Computed substitution study of a 63-residue minibinder against a C_GCAxxG_C_C family protein

The target was a C_GCAxxG_C_C family protein from Bacillota; the sequence used may be one domain of it. The binder was a 63-residue minibinder.

Target sequence: MTYGEKARELKDTLNCGQSVVVALDELTGLDESTAKALSTGLGGGLRCGEACGAYCGAVLALGLTVGKDGMGKPGGPVAEAVKAFSDEFKEKFGAIRCEDLLGKSGGDHSVCYDFCAWCADKAAEVIGK

Starting binder sequence: QSALIRRLEAMKEELLAQLRQLRRDGVSADSDEFVALRRLLIAVVERLEEEEKAERRRQRAAQ

Predicted starting complex, target first:
């Protein structure tokens, strides 16, 4: 089962941010309880229709791996990885805001499963480099 | 591992398989059928977590 397939299945019980962060626990080293708690606020576009929770969950996973021990410097490896990931997400789905993404699908939350799967797979690919 | 935990785990796996099939069939995640199965899955997972916690407490108390 790929990381994306795992995230898609986890979305049945978890919010979109939790689904991505928990799916990537093997790579980030987080225990499941911590992963769920850290990401629980990401659902529903930060609870207000803003940034997609799946997208944000992937950004957190990149920070925990590419950004380990980093000080968050502009132009550093985590900033580069997140920028590239962000550009690819926007290219693939056309927006970052949860509200805008759902508007493109006519409000059908089925698309959120696709965001979770893509984000988990893409983040895993970046982490494995 | 108690018989109840094993049964709840089996129910969880069955519900996950049914939801996978609904997704393969193109059934919307907002449909009544999908929502109903998801509610059942959540209830089973919540009960499973409760039973697992109780089992850990019993094992700790026996030490």
């Amino acid at each position: 089962m790929t990381y994306g397939e795992k995230a898609r299945e986890l979305k049945d019980t978890l919010n979109c941010g939790q689904s991505v962060v928990v799916a990537l626990d093997e790579l980030t080293g987080l225990d499941e309880s911590t992963a769920k708690a850290l990401s629980t606020g990401l659902g529903g576009g930060l609870r207000c229709g803003e940034a997609c929770g799946a997208y944000c969950g992937a950004v957190l996973a990149l920070g925990l791996t590419v950004g380990k021990d980093g000080m968050g410097k502009p132009g550093g490896p985590v900033a580069e990885a997140v920028k590239a990931f962000s550009d690819e997400f926007k290219e693939k789905f056309g927006a970052i805001r949860c509200e805008d993404l759902l508007g493109k699908s006519g409000g059908d939350h089925s698309v959120c499963y696709d965001f979770c799967a893509w984000c988990a797979d893409k983040a895993a690919e970046v982490i494995g480099k | 591992q108690s018989a109840l935990i094993r049964r709840l785990e089996a129910m969880k796996e069955e519900l996950l398989a049914q939801l996978r099939q609904l997704r393969r069939d193109g059934v919307s995640a907002d449909s009544d059928e999908f929502v109903a199965l998801r509610r059942l899955l959540i209830a089973v997972v919540e009960r499973l977590e409760e039973e697992e916690k109780a089992e850990r407490r019993r094992q700790r108390a026996a030490q």

The site on the target combined helical residues Arg8, Glu9, Asp12, Thr13, Glu32, Lys36, His109, Ser110 and Tyr113 with loop residues Gly107 and Asp108. It was therefore largely polar and charged, with one prominent aromatic ring. Two binder helices and the loop between them covered it. On helix 1, binder Leu19 packed against target Asp12, Arg20 formed a salt bridge with Glu9, and Arg23 paired with Asp12 while also packing on Arg8 and Tyr113. In the loop, binder Ser28 hydrogen-bonded to Asp108, the backbone of Ala29 to Ser110, and Asp30 to His109. On helix 2, Phe34 lay on Tyr113, Arg38 reached the backbone of Asp12, Leu41 and Ile42 packed on Thr13, and Glu49 paired with Lys36. Structures and outcomes alike were computed, and no binding was measured.

The first variant carried Arg20Leu + Glu49Thr, on helices 1 and 2 of the binder. It was far inferior by the score, and the starting design remained the reference. Binder Arg20 had paired with target Glu9, and Glu49 with target Lys36. Neither Leu nor Thr carries a charge, so the loss of both salt bridges probably contributed. The binder could no longer be placed with confidence, so no new contacts could be read.

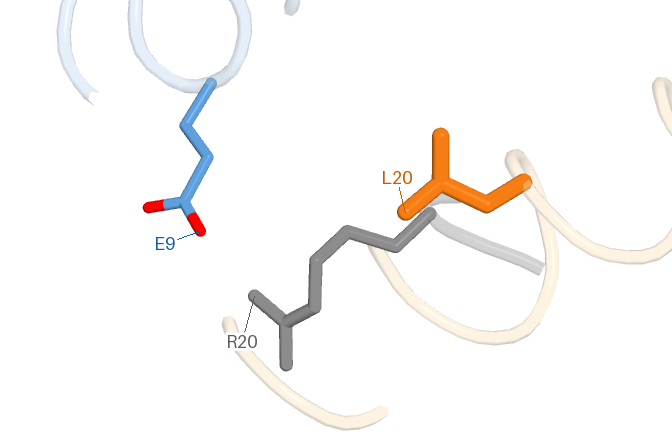
Close-up of Arg20Leu beside target Glu9, with the old side chain in gray, the new one in orange and the target residue in blue. Dashes in these pictures mark polar contacts in a single prediction; the text goes by what most predictions agree on, which may be fewer bonds.

The next variant combined Leu19Asn + Arg38Tyr. It was predicted to be strongly harmful, and the reference did not change. Binder Leu19 had packed on target Asp12, while the Arg38 side chain had packed there too and hydrogen-bonded to the Asp12 backbone, despite lying near the like-charged Lys11. Tyr lacks the positive charge of Arg, which may have mattered beside an acidic residue. With no reliable placement, the two effects could not be separated.

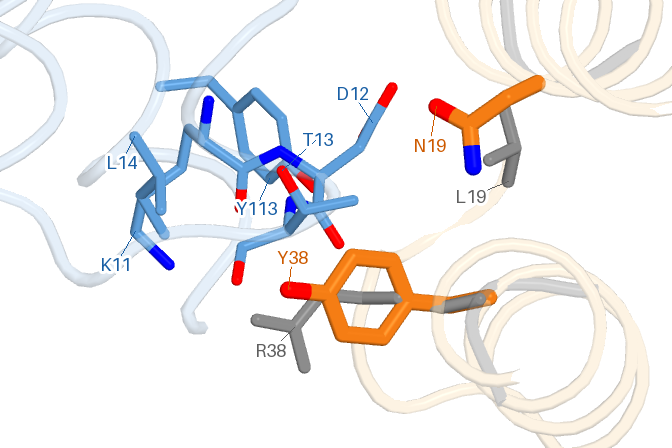
Close-up of Arg38Tyr and Leu19Asn, laid onto the earlier design's pose, near target Lys11, Asp12, Thr13, Leu14 and Tyr113.

Arg24Glu + Phe34Tyr came next, one substitution on each binder helix. This variant outperformed the reference in silico by a wide margin and replaced it. Residue 24 had no steady target contact before or after. Phe34 had only packed on target Tyr113; Tyr34 packed on both Tyr113 and Asp12 and hydrogen-bonded to both. A likely reason is that Tyr kept the aromatic ring and added a polar hydroxyl suited to this mixed surface. Binder Leu41 lost its packing on Asp12, and any contribution from Glu24 remained unresolved.

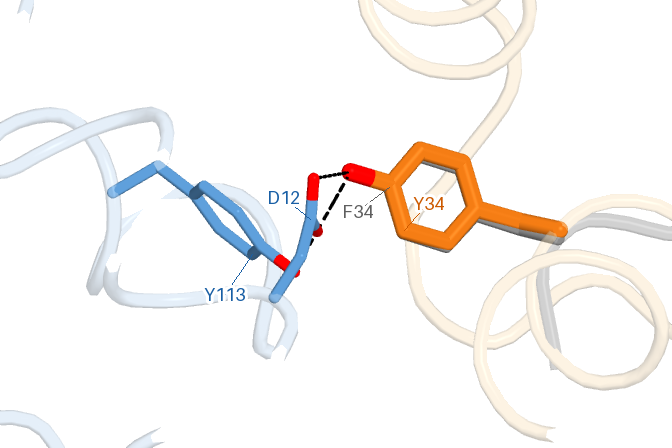
Close-up of Phe34Tyr with target Asp12 and Tyr113.

On this new reference, a variant was built with Arg23Gln + Ala29Asp + Asp30Pro + Tyr34Pro. It was expected to reduce affinity greatly, and the reference was kept. The substitutions replaced the Arg23 salt bridge with target Asp12, the small Ala29 against Ser110 and Tyr113, the Asp30 hydrogen bonds to His109, and the new Tyr34 contacts. Pro is poorly tolerated within helices, so Tyr34Pro may have disturbed helix 2 itself. No dependable arrangement emerged, and the four changes could not be ranked.

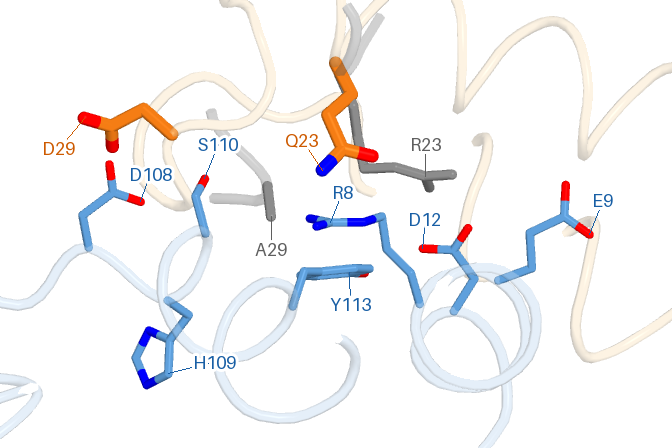
Close-up of Ala29Asp and Arg23Gln, laid onto the earlier design's pose, near target Arg8, Glu9, Asp12, Asp108, His109, Ser110 and Tyr113.

Ala10Gly + Leu19Asn, both on helix 1, gave a variant that was inferior by the score, though not by the widest margins seen so far. The reference stood. Here the interface survived: Asn19 still packed on target Asp12 and added a hydrogen bond to it, and binder Leu41 regained packing on the same residue. The contacts therefore did not explain the decline. Residue 10 touched nothing on the target, but Gly is more flexible than Ala and may have loosened the helix.

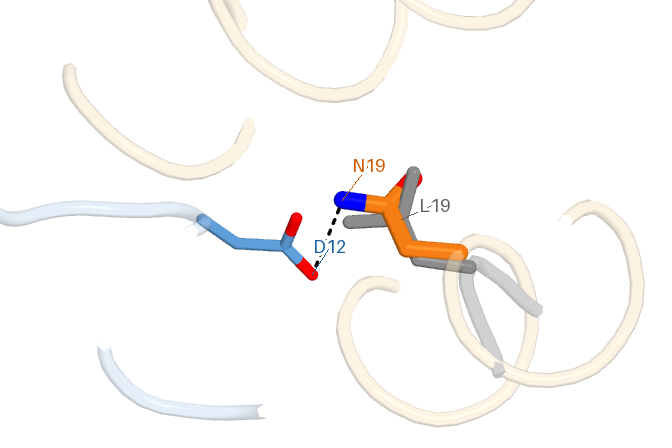
Close-up of Leu19Asn with target Asp12.

A variant with Val27Ala + Tyr34Asn + Ile42Val + Glu49Val was predicted to be highly harmful, leaving the reference as it was. Val27 had made only marginal contact with target Ser110, and Ile42 had packed on Thr13. The other two positions carried more specific contacts: Tyr34 to Asp12 and Tyr113, and Glu49 to Lys36. Asn is polar but has no aromatic ring, and Val has no charge, so both changes plausibly weakened the interface. The placement became unreliable, and no single substitution could be blamed.

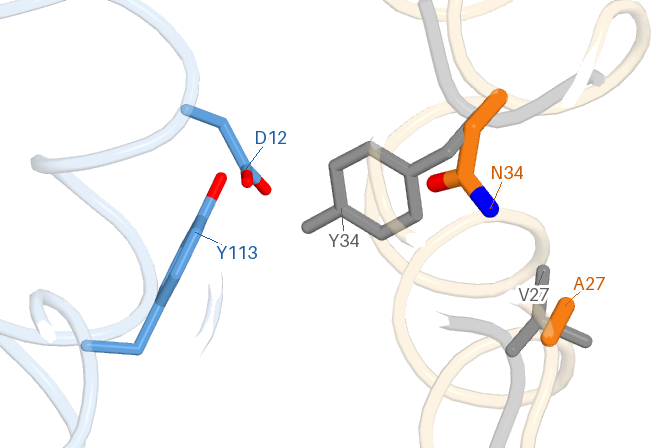
Close-up of Tyr34Asn and Val27Ala with target Asp12 and Tyr113.

Position 34 was changed again in Leu16Arg + Tyr34Phe + Leu41Ile + Glu49Ile. The variant underperformed the reference in silico by a large margin and was not carried forward. Phe34 restored the ring of the starting design but not the hydroxyl, consistent with a useful polar contribution from Tyr. Ile49 also removed the charge that had paired with target Lys36. Leu16 had barely met Glu9, and Leu41 had packed on Thr13. Without a trustworthy pose, the effects remained entangled.

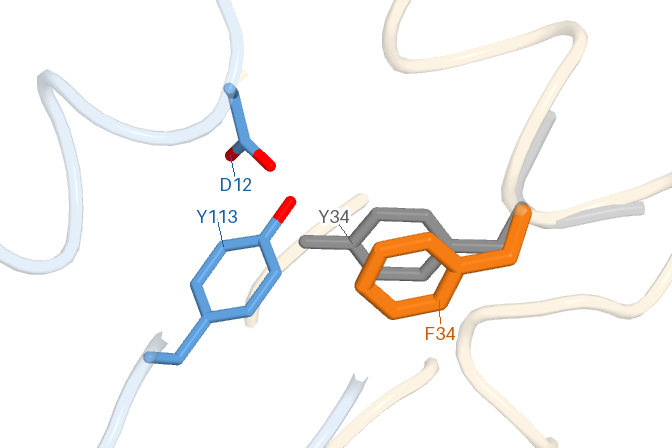
Close-up of Tyr34Phe, laid onto the earlier design's pose, with target Asp12 and Tyr113.

Ala29Val + Val45Glu formed the following variant, which was far inferior by the score; the reference held. Binder Ala29 had sat against target Ser110 and Tyr113, with its backbone hydrogen-bonded to Ser110. Val is larger, and the added bulk may have fitted poorly there. Val45 had only grazed Thr13, where Glu introduced a charge. The complex was no longer confidently placed, so neither change was isolated.

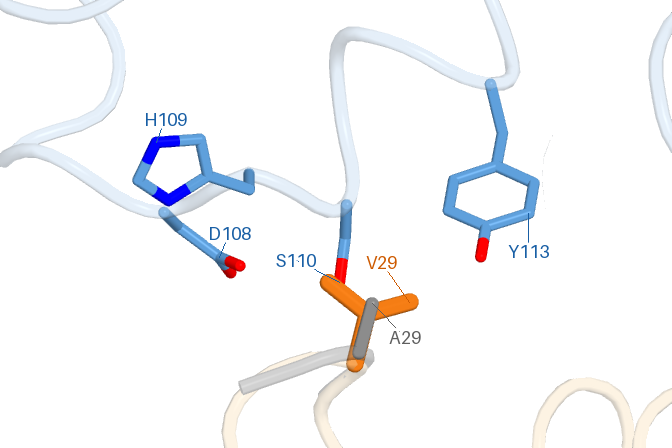
Close-up of Ala29Val, laid onto the earlier design's pose, with target Asp108, His109, Ser110 and Tyr113.

The variant Glu14Ala + Leu19Asn + Gln21Glu + Ile42Thr was expected to reduce affinity greatly, and the reference was retained. Asn19 again packed on and hydrogen-bonded to target Asp12, and Leu41 again packed there. Residues 14 and 21 had no steady target contact. At position 42, however, firm packing on Thr13 gave way to slight contact with Asp12 and Thr13, perhaps because Thr is smaller and less hydrophobic than Ile. Binder Glu49 also came near the like-charged Glu32. These shifts may not account for the full size of the drop.

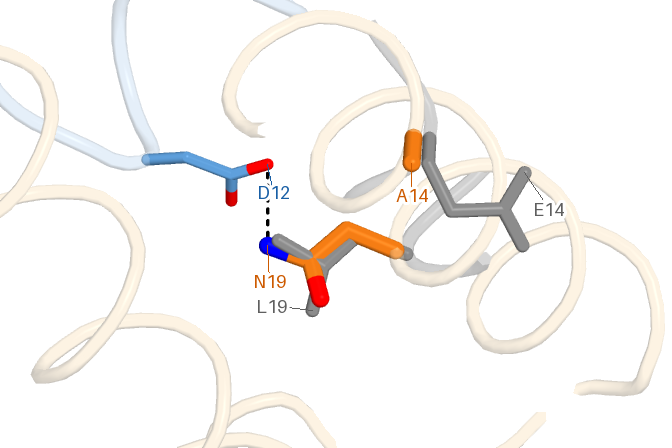
Close-up of Leu19Asn and Glu14Ala with target Asp12.

In Arg23Asp + Ile42Arg, one charge was reversed and another introduced. The variant was predicted to be severely harmful, and the reference was unchanged. Binder Arg23 had formed a salt bridge with target Asp12; Asp23 would instead present like charge to it, a probable source of repulsion. Arg42 replaced a hydrophobic residue that had packed on Thr13. The resulting pose was too uncertain to show which change did more.

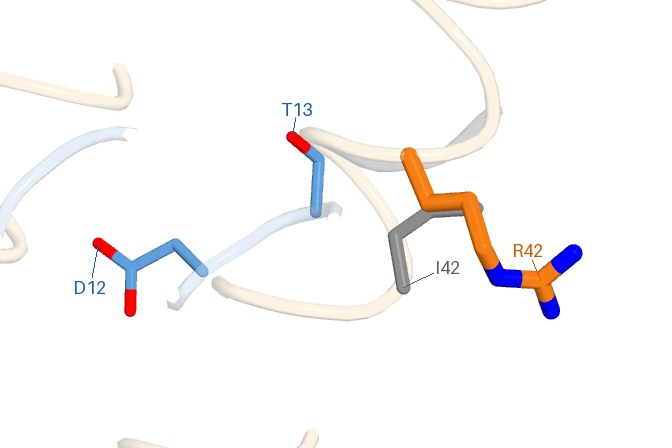
Close-up of Ile42Arg, laid onto the earlier design's pose, with target Asp12 and Thr13.

Ala29Met + Leu41Tyr enlarged two side chains, in the loop and on helix 2. By the score this variant was far inferior, so the reference stayed in place. Ala29 had occupied its place beside target Ser110 and Tyr113 with a single methyl group, and Leu41 had packed on Thr13. Excess size at one or both positions is a reasonable inference, but the prediction gave no settled interface against which to test it.

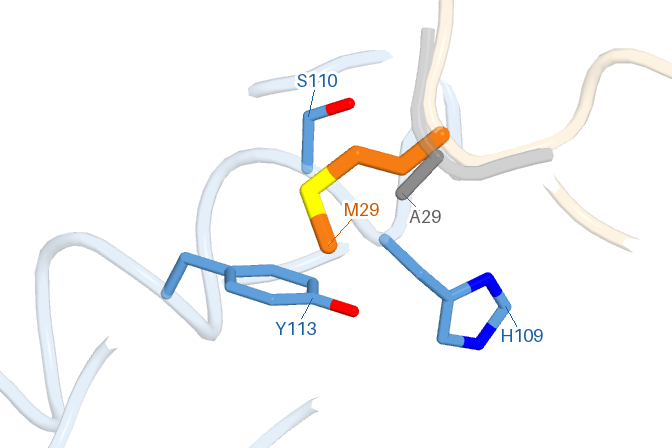
Close-up of Ala29Met, laid onto the earlier design's pose, with target His109, Ser110 and Tyr113.

Ser28Tyr + Tyr34Val moved an aromatic residue into the loop and removed one from helix 2. The variant underperformed in silico by a wide margin, and the reference was kept. The pose remained readable. Tyr28 packed on target Asp108 but lost the hydrogen bond made by Ser28, while Asp30 gained packing on Asp108. Val34 kept no steady contact, whereas Tyr34 had engaged Asp12 and Tyr113. Val has neither ring nor hydroxyl, which probably explains that loss.

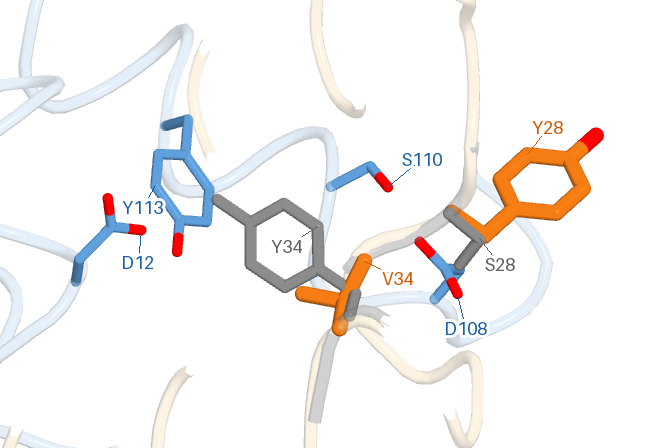
Close-up of Ser28Tyr and Tyr34Val with target Asp12, Asp108, Ser110 and Tyr113.

A broader variant carried Leu19Arg + Arg20His + Asp30Tyr + Glu49Asp. It was predicted to be strongly harmful and did not displace the reference. Binder Asp30 had hydrogen-bonded to target His109, including its backbone, although it lay near the like-charged Asp108. Tyr30 is bulkier and lacks the acidic group, so those contacts were probably hard to replace. Arg20 and Glu49 had supplied salt bridges to Glu9 and Lys36; Asp49 kept the negative charge on a shorter side chain. No confident placement was available to divide the effect.

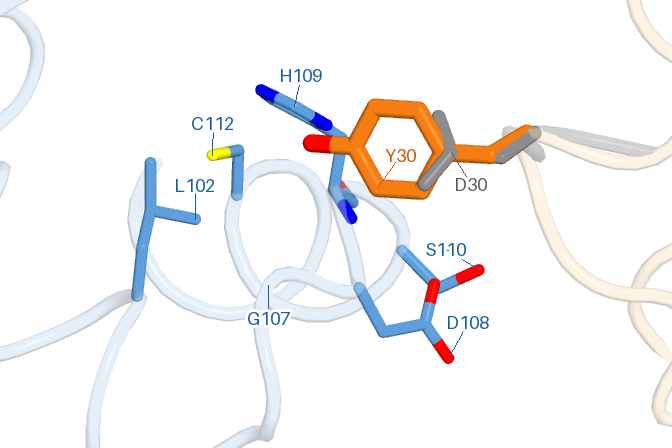
Close-up of Asp30Tyr, laid onto the earlier design's pose, with target Leu102, Gly107, Asp108, His109, Ser110 and Cys112.

Ala29Tyr + Arg38Tyr placed aromatic residues in the loop and on helix 2. The variant was expected to reduce affinity greatly, and the reference remained. Ala29 had packed on target Ser110 and Tyr113, while the Arg38 side chain had hydrogen-bonded to the backbone of Lys11 and Asp12. A large ring in place of a methyl group may have been too bulky, and Tyr38 could not supply Arg's charge. The binder's position was not reliably predicted, so the two losses stayed linked.

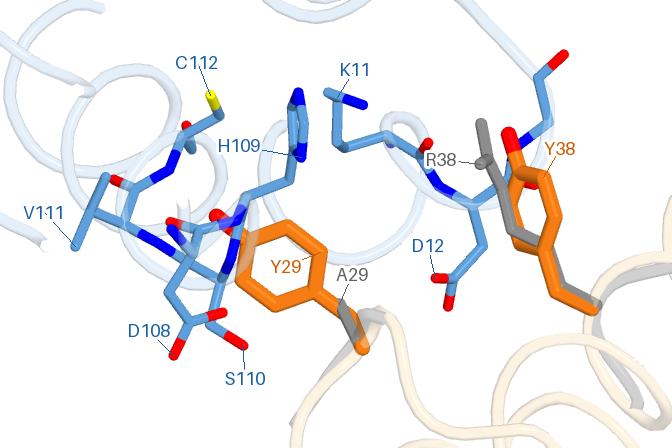
Close-up of Ala29Tyr and Arg38Tyr, laid onto the earlier design's pose, near target Lys11, Asp12, Thr13, Asp108, His109, Ser110, Val111 and Cys112.

The variant Arg23Leu + Ala29Leu was far inferior by the score, and the reference again went forward unchanged. Leu23 could pack but could not form the salt bridge that binder Arg23 had made with target Asp12. Leu29 was also much larger than the Ala that had rested on Ser110 and Tyr113. Lost charge and added bulk are both plausible causes; without a firm pose, neither was singled out.

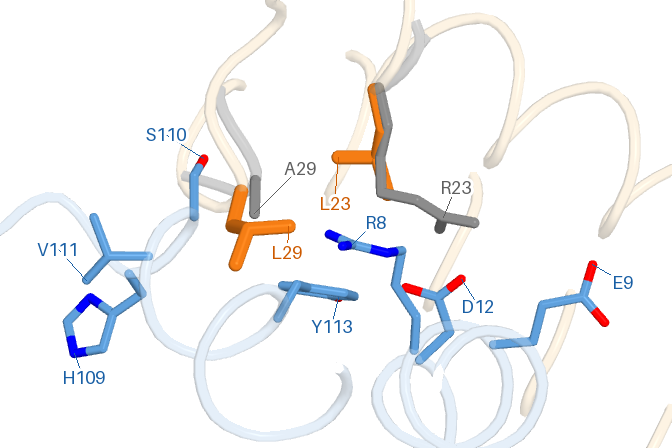
Close-up of Arg23Leu and Ala29Leu, laid onto the earlier design's pose, near target Arg8, Glu9, Asp12, His109, Ser110, Val111 and Tyr113.

Leu16Gln + Leu19Asn + Leu37Ser + Lys53Arg was then combined in one variant. It was superior by the score, by a plain margin, and became the reference. Asn19 packed on target Asp12 and hydrogen-bonded to it, a polar match for an acidic residue. Binder Arg23 gained a salt bridge with Glu9, and Arg20 added packing there. Against this, Arg38 lost its backbone hydrogen bonds to Lys11 and Asp12, and Glu49 approached Glu32. Gln16 still barely met Glu9; residues 37 and 53 had no steady contact. Since Asn19 had also appeared in inferior variants, the gain could not be assigned to it alone.

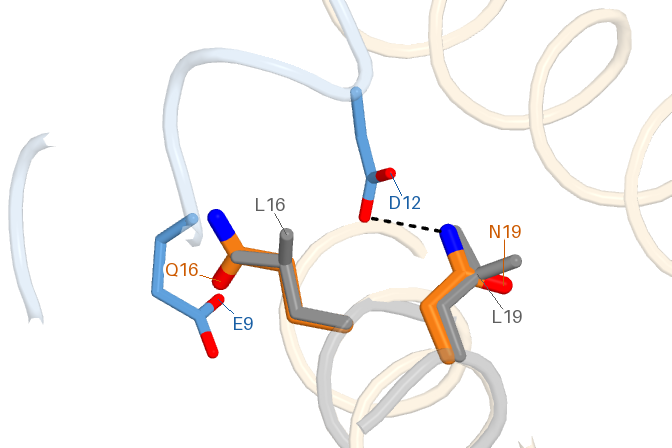
Close-up of Leu19Asn and Leu16Gln with target Glu9 and Asp12.

This variant was the best design overall, predicted to be far superior to the starting design, with a confidently modelled interface.

Final binder sequence: QSALIRRLEAMKEELQAQNRQLREDGVSADSDEYVASRRLLIAVVERLEEEERAERRRQRAAQ

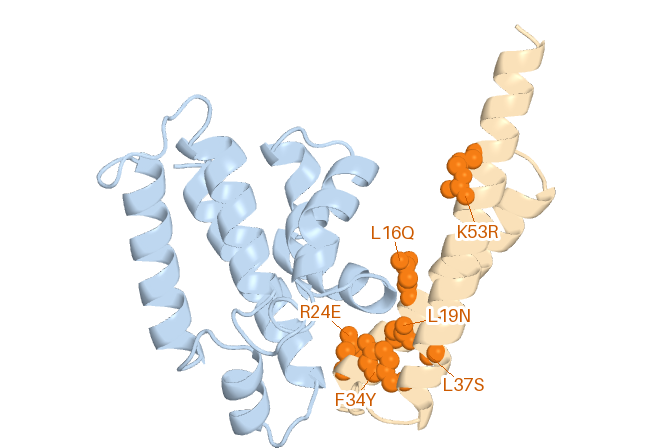
The whole final complex, with the target in pale blue, the binder in pale orange and the side chains that differ from the start as orange spheres.

Taken together, the predictions favored a binder that answers the target's charges and keeps close, modest packing around them. On helix 1, Arg20 and Arg23 suited acidic Glu9 and Asp12; every variant that replaced either was far inferior, always alongside other changes. Asn19 could engage Asp12, but its benefit depended on the accompanying substitutions. In the loop, the predictions favored small Ala29 beside Ser110 and Tyr113, with Asp30 hydrogen-bonded to His109 and Ser28 to Asp108. Larger residues at position 29 are best avoided, as is Asp there, though none was tested alone.

On helix 2, position 34 called for an aromatic ring with a hydroxyl: Tyr was favored, while Pro, Asn, Phe and Val all appeared in far inferior variants. Leu41 and Ile42 offered hydrophobic packing on Thr13, and polar or charged replacements at 42 are poor choices on this evidence. Arg38 was favored over Tyr beside Asp12, even after its backbone hydrogen bonds were lost. Glu49 matched Lys36, and neither uncharged residues nor the shorter Asp appeared in a successful variant. Because most substitutions were made together, these preferences are computed guidance, not isolated effects.